# Reading a Nanobody Interface, Swap by Swap

The target is a DUF5659 domain-containing protein from Thermodesulfobacteriota, and the binder is a nanobody. Every structure and every verdict on binding here is computed; nothing is measured.

Target sequence: MEPQWLYTQLSIVAERLGIALLETNLKHEKPPVKSGICKIGRRYIVITDRQDPIEKRIDLLASCLKLHDLNHVYLLPKIRDFLDRQ

Starting nanobody sequence: QVQLQESGGGLVQAGGSLRLSCAASGNISSYDIVGWYRQAPGKERELVASIILGTLPVYADSVKGRFTISRDNAKNTVYLQMNSLKPEDTAVYYCAASNLEMYGPGFYSLKGDGYWGQGTQVTVSS

Backbone model:
Amino acid sequence: MEPQWLYTQLSIVAERLGIALLETNLKHEKPPVKSGICKIGRRYIVITDRQDPIEKRIDLLASCLKLHDLNHVYLLPKIRDFLDRQ
Amino acid sequence: QVQLQESGGGLVQAGGSLRLSCAASGNISSYDIVGWYRQAPGKERELVASIILGTLPVYADSVKGRFTISRDNAKNTVYLQMNSLKPEDTAVYYCAASNLEMYGPGFYSLKGDGYWGQGTQVTVSS
């Protein structure tokens, strides 16, 4: 499964769930910021570093998705299988 | 620890603009999240815009492209520029400041309830 395609599909699911995905060069921020997941009220925010390996960005986004009830969300079979294995 | 006071609310016609200010009594730059929330009658309070971890702006989808959050550390003040206002933007707007704490690998949560201003009314007439 192509990693960029997977990341794109997970990003689409995140948008449907109302998750904010921030993609930036975190090492250039002042003060420096680490990637992670933040919850403010009911809204999740995923903070990603474009300079991180794609696998790290995928794992972070997937971790946020797995905090949601996905049983009633349409997922491509490959995406559901991927998330179930995480 | 910090007292927050909003100003700049008022009545404006649809399509108009307002600039909200949030003056802080303490060092606003020491907080991990500073921003604006709003609450319309009968609805839950929602995030409008915030600066996360000192640098990262986040906006509600309903205000992207119309609202801009900014901060002036020298004046210890946070601003919300609101353009192209709609009747749906009518609400009490609150300034809030909070800190984050890590509670697991890669996870941040709010530390406590945060600090809140008293709110300023924004009313957008059609």

Numbering runs sequentially along each chain. The starting nanobody sits over the target's strands and the loop joining them. From CDR1, I33 meets target I40. In CDR2, I52, L56 and V58 cover the greasy strand residues L22, I40, I45 and I47, L53 touches target V33, and T55 hydrogen-bonds to E29. Y59 (through its backbone) and framework D61 both hold target R43, though framework K64 places a like charge nearby. In CDR3, L100 rests on C38, F107 reaches I37 and helix residue L67, and Y108 covers G36 and C38. G106 and Y108 also pair with I37, backbone to backbone.

## 1. L100→F

So here's the deal with the L100→F mutant: it is predicted to bind the target worse. L100, in CDR3, rests on target C38. The phenylalanine has no reliably modelled position, so its contacts can't be read. A plausible reason is size: the bulkier ring may not fit where leucine did. The parent sequence stays as it was.

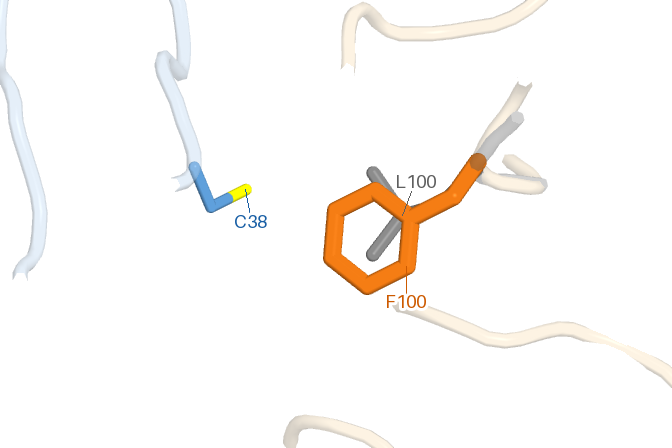
L100→F laid onto the earlier design's pose, near target C38 (old side chain gray, new one orange, target residues blue). Here and below, any dashes link polar atoms that lie close in one sampled model; a bond that most other predictions lack is treated as absent in the text.

## 2. P57→S + Y108→Q

Engagement of the target by the P57→S + Y108→Q mutant is predicted to wane. In CDR2, P57 only grazes target L22. In CDR3, Y108 covers G36 and C38 and pairs with the backbone of I37. Neither replacement is placed with confidence. Losing the aromatic ring at 108 may matter, but the two swaps aren't separated. The parent sequence is kept.

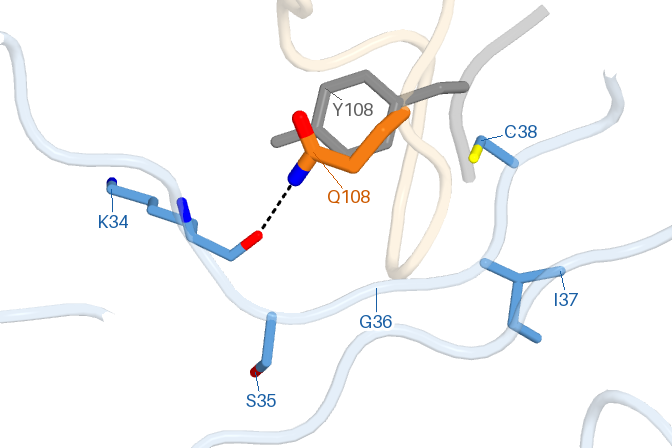
Y108→Q beside target residues K34, S35, G36, I37 and C38.

## 3. L100→R + F107→V

When L100→R + F107→V is applied, contact with the target should weaken greatly. Both CDR3 residues are greasy in the parent sequence: L100 against C38, F107 against I37 and L67. The new side chains can't be placed reliably. The pair brings a charge and trims an aromatic ring, either of which could hurt apolar packing. The parent sequence is unchanged.

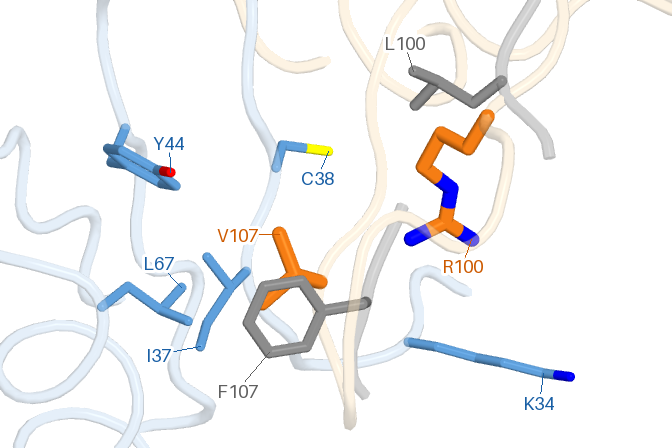
L100→R and F107→V near target residues K34, I37, C38, Y44 and L67.

## 4. L100→R

L100→R in the binder is expected to lower affinity for the target by a wide margin. This is one of the previous swaps on its own, so arginine at 100 is enough for a large predicted loss, without any change at F107. Its pose is again uncertain. The likely reason is that a charged side chain replaces leucine's apolar contact with C38. The parent sequence holds.

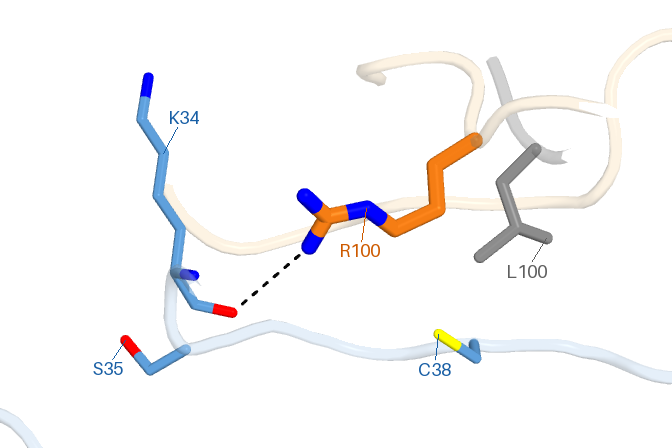
L100→R near target residues K34, S35 and C38.

## 5. V58→I + Y59→D

So here's the deal with the V58→I + Y59→D mutant: it is predicted to bind the target better. Both positions are in CDR2. V58 touches target L22 and I45; I58 rests on I40 instead. Y59 holds R43 through its backbone, and D59 keeps that bond while adding a salt bridge. D61 gives up its own salt bridge to R43, so the charge pairing moves rather than doubles. Placing an acid closer to R43 may help, though the swaps aren't tested apart. Both carry forward into the new parent sequence.

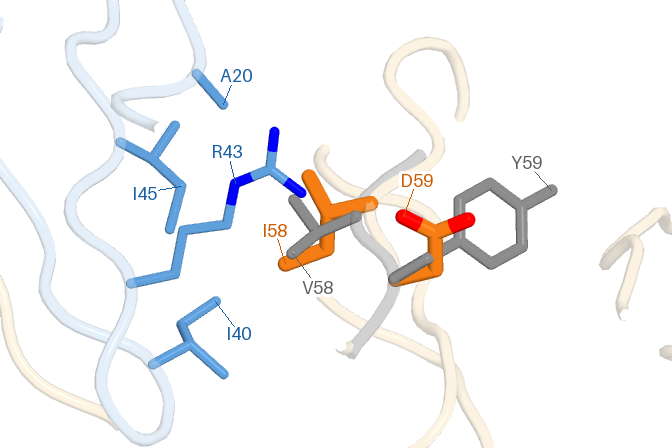
V58→I and Y59→D, with the old binder laid onto the new pose, near target A20, I40, R43 and I45.

## 6. I52→V + L53→R

Engagement of the target by the I52→V + L53→R mutant is predicted to persist about unchanged. In CDR2, I52 touches I40, while V52 touches I45. L53 packs against target L22 and V33; R53 keeps L22, loses V33 and forms a salt bridge with E29. The new charge pair may offset the lost greasy contact. The parent sequence stays.

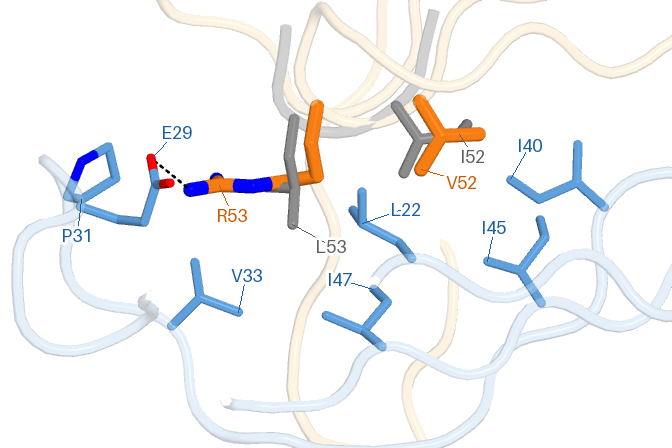
I52→V and L53→R near target residues L22, E29, P31, V33, I40, I45 and I47.

## 7. L100→N

When L100→N is applied, contact with the target should weaken greatly. In this parent sequence, L100 makes only light contact with target V33, C38 and I47. Asparagine has no dependable pose. It is polar where the surroundings are largely apolar, which probably costs packing, though such light contacts don't explain the size of the drop. The swap is dropped.

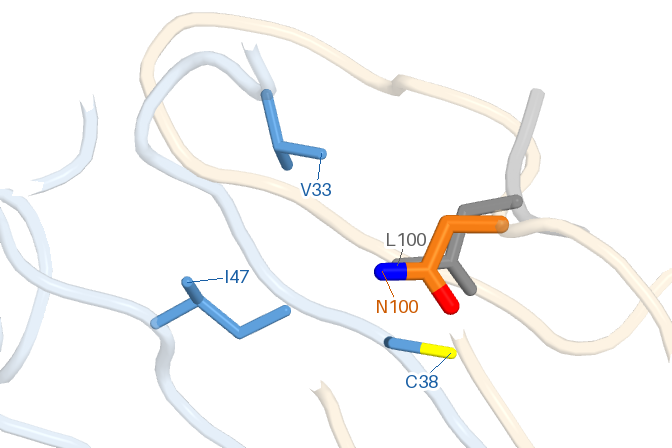
L100→N laid onto the earlier design's pose, near target V33, C38 and I47.

## 8. D32→H

D32→H in the binder is expected to raise affinity for the target by a wide margin. D32, in CDR1, merely brushes target V33. H32 packs against P31, and its side chain hydrogen-bonds to that residue's backbone. Framework L47 also gains contact with G41. The likely reason is that histidine brings both a ring for packing and a polar group for bonding. H32 joins the parent sequence.

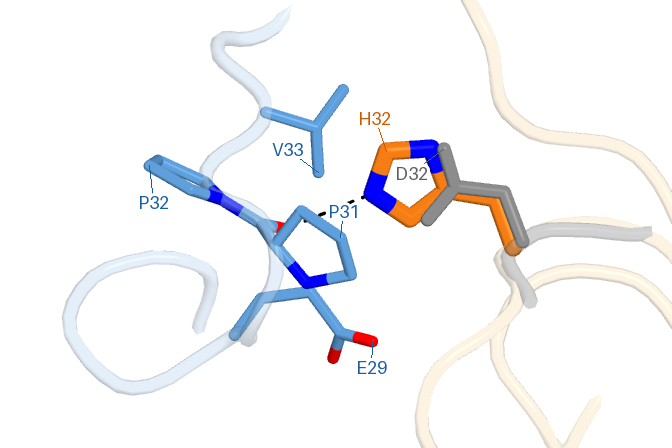
D32→H near target residues E29, P31, P32 and V33.

## 9. H32→F + L53→V

So here's the deal with the H32→F + L53→V mutant: it is predicted to bind the target worse. In CDR1, F32 loses both the packing and the hydrogen bond at P31, touching I47 instead. In CDR2, V53 keeps L22 and E29 but loses target V33. Elsewhere, I33 and L47 lose I40, while I52, I58 and L110 gain contacts. Phenylalanine can't replace histidine's side-chain hydrogen bond, a probable part of the loss, but the swaps came together. H32 and L53 stay.

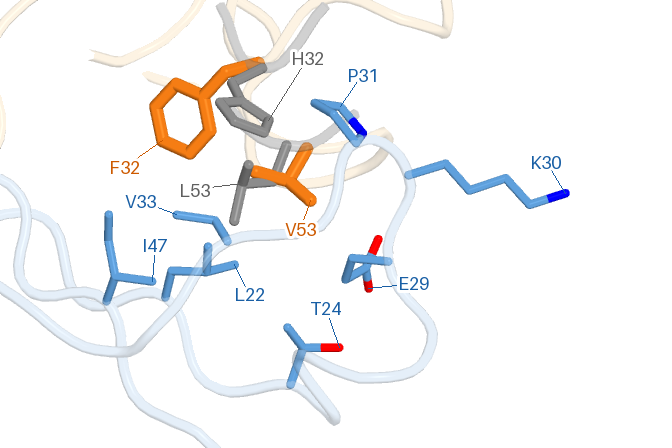
H32→F and L53→V near target residues L22, T24, E29, K30, P31, V33 and I47.

## 10. L53→I + I58→V

Engagement of the target by the L53→I + I58→V mutant is predicted to wane severely. Both swaps are in CDR2. I53 keeps L53's contacts with L22, E29 and target V33. I58 sits on I40 and I45, but V58 shifts to R43. The shorter valine may fill the greasy strand surface less well, though the contacts don't account for so large a fall, and the swaps aren't isolated. The parent sequence remains.

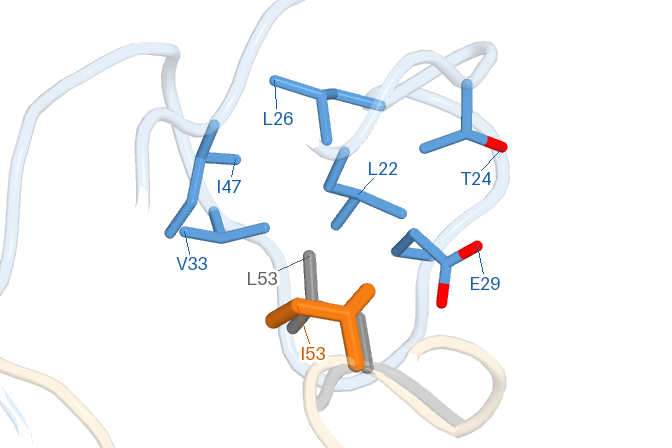
L53→I near target residues L22, T24, L26, E29, V33 and I47.

## 11. F107→R

When F107→R is applied, contact with the target should persist about unchanged. In CDR3, F107 touches I37 and L67; R107 keeps I37 and loses L67. Arginine's long, partly apolar chain may make up for the missing ring. With no gain predicted, F107 stays in the parent sequence.

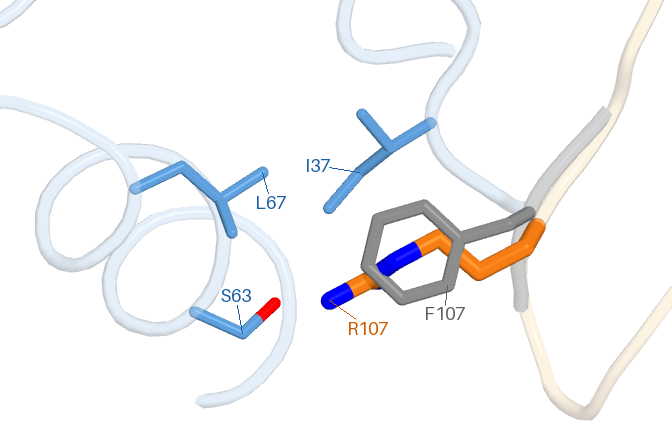
F107→R near target residues I37, S63 and L67.

## 12. I28→L + I52→L

I28→L + I52→L in the binder is expected to leave affinity for the target about intact. Residue 28, in CDR1, has no steady contact before or after. In CDR2, I52 lightly touches L22 and I40, while L52 packs on L22, I40, I45 and I47, and L56 gains I45. Those extra contacts bring no predicted benefit, and they don't show why. Neither swap is kept.

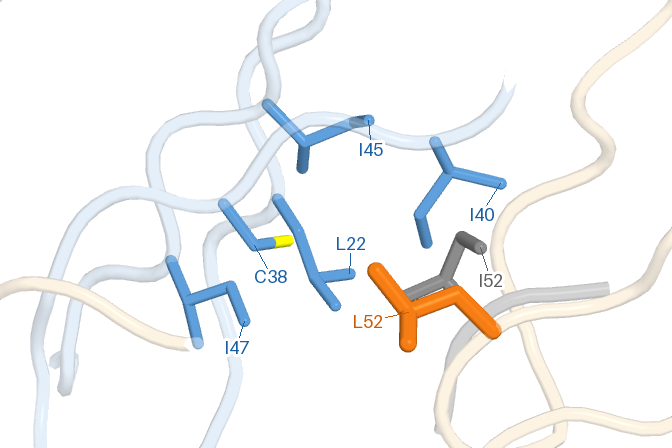
I52→L near target residues L22, C38, I40, I45 and I47.

## 13. I33→V + T55→R

So here's the deal with the I33→V + T55→R mutant: it is predicted to bind the target better. In CDR1, V33 keeps I33's contact with I40. In CDR2, T55 only grazes L22 in this parent sequence, whereas R55 hydrogen-bonds to T24 and forms a salt bridge with E29. Opposite charges meeting is the likely source of the gain, though the pair is untested separately. Both swaps carry forward.

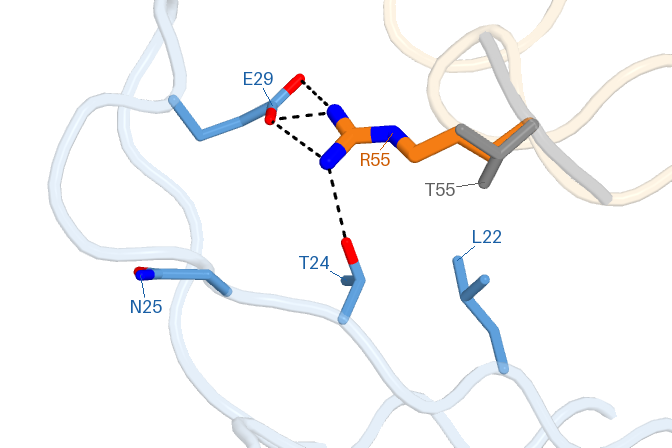
T55→R near target residues L22, T24, N25 and E29.

## 14. L53→F + R55→M

Engagement of the target by the L53→F + R55→M mutant is predicted to wane. In CDR2, F53 keeps all of L53's contacts and adds L26. M55 still touches T24 but loses the hydrogen bond and the salt bridge with E29. I52 gains I40 and I45, while L47 loses G41. Uncharged methionine can't pair with E29, which may explain the loss. The parent sequence keeps L53 and R55.

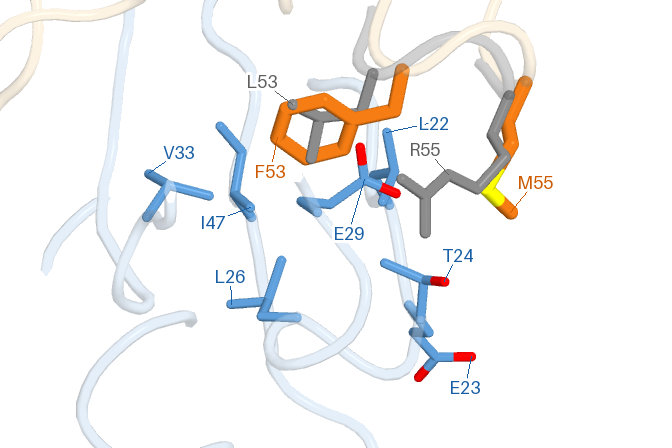
L53→F and R55→M near target residues L22, E23, T24, L26, E29, V33 and I47.

## 15. L100→F + Y108→S

When L100→F + Y108→S is applied, contact with the target should weaken. In CDR3, F100 is now placed, touching C38, I47 and target V33. Y108 packs on target V33, K34 and G36, and its side chain hydrogen-bonds to K34's backbone; S108 keeps only the backbone pairing with I37. H32 gains a bond to P32's backbone. Serine is probably too small to replace tyrosine's contacts, but the swaps share the result. Neither is kept.

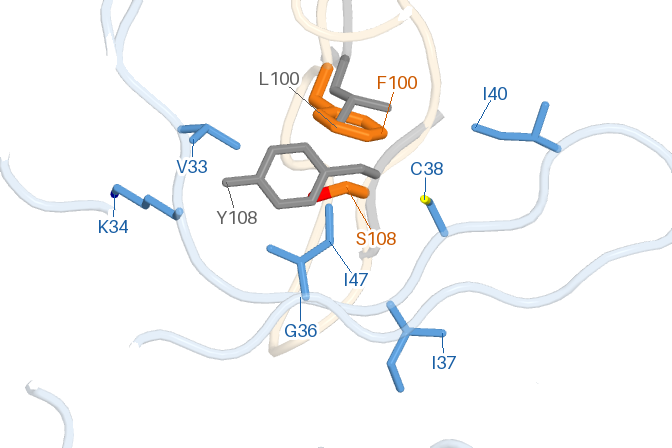
L100→F and Y108→S near target residues V33, K34, G36, I37, C38, I40 and I47.

## 16. G106→S

G106→S in the binder is expected to leave affinity for the target about intact. In CDR3, G106 pairs with I37 backbone to backbone, and S106 does the same. Since the bond doesn't involve the side chain, a small change there plausibly matters little. G106 stays.

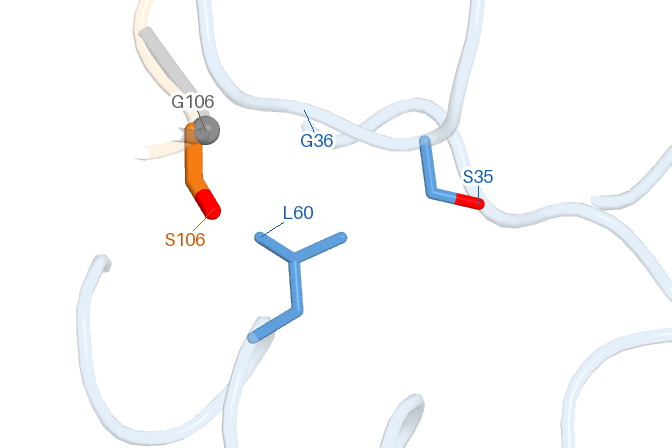
G106→S near target residues S35, G36 and L60.

## The final design

The last parent sequence is the overall best, predicted to bind far better than the start. It carries D32→H, I33→V, T55→R, V58→I and Y59→D.

Final nanobody sequence: QVQLQESGGGLVQAGGSLRLSCAASGNISSYHVVGWYRQAPGKERELVASIILGRLPIDADSVKGRFTISRDNAKNTVYLQMNSLKPEDTAVYYCAASNLEMYGPGFYSLKGDGYWGQGTQVTVSS

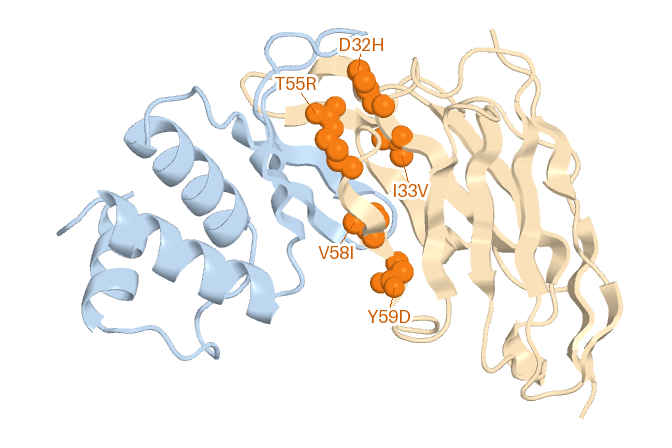
The whole final complex, target pale blue and binder pale orange, with the side chains that differ from the start as orange spheres.

## What this target wants from a binder

The predictions favor a greasy core with polar contacts around it. Position 100 wants leucine: arginine and asparagine each bring a large predicted loss alone, and phenylalanine a plain one. Position 58 appears to suit isoleucine, against I40 and I45, though its swaps always had company.

Around that core, histidine at 32 has the clearest support, bonding to P31's backbone. Arginine at 55 suits E29, and aspartate at 59 suits R43, but both arrived with partners, and D59's salt bridge is absent from the final predicted interface, where only its backbone bond remains. Tyrosine at 108 looks worth keeping; both replacements came in losing pairs, so its own share is unknown.

Other positions are more forgiving. F107 tolerates arginine and G106 tolerates serine, while I52 accepts valine or leucine in the pairs tried. At 53, arginine is tolerated alongside I52→V; valine, isoleucine and phenylalanine appear only in losing pairs, so leucine is the safer choice. Above all, avoid polar or charged side chains at 100, and be wary of giving up the polar contacts at 32 and 55.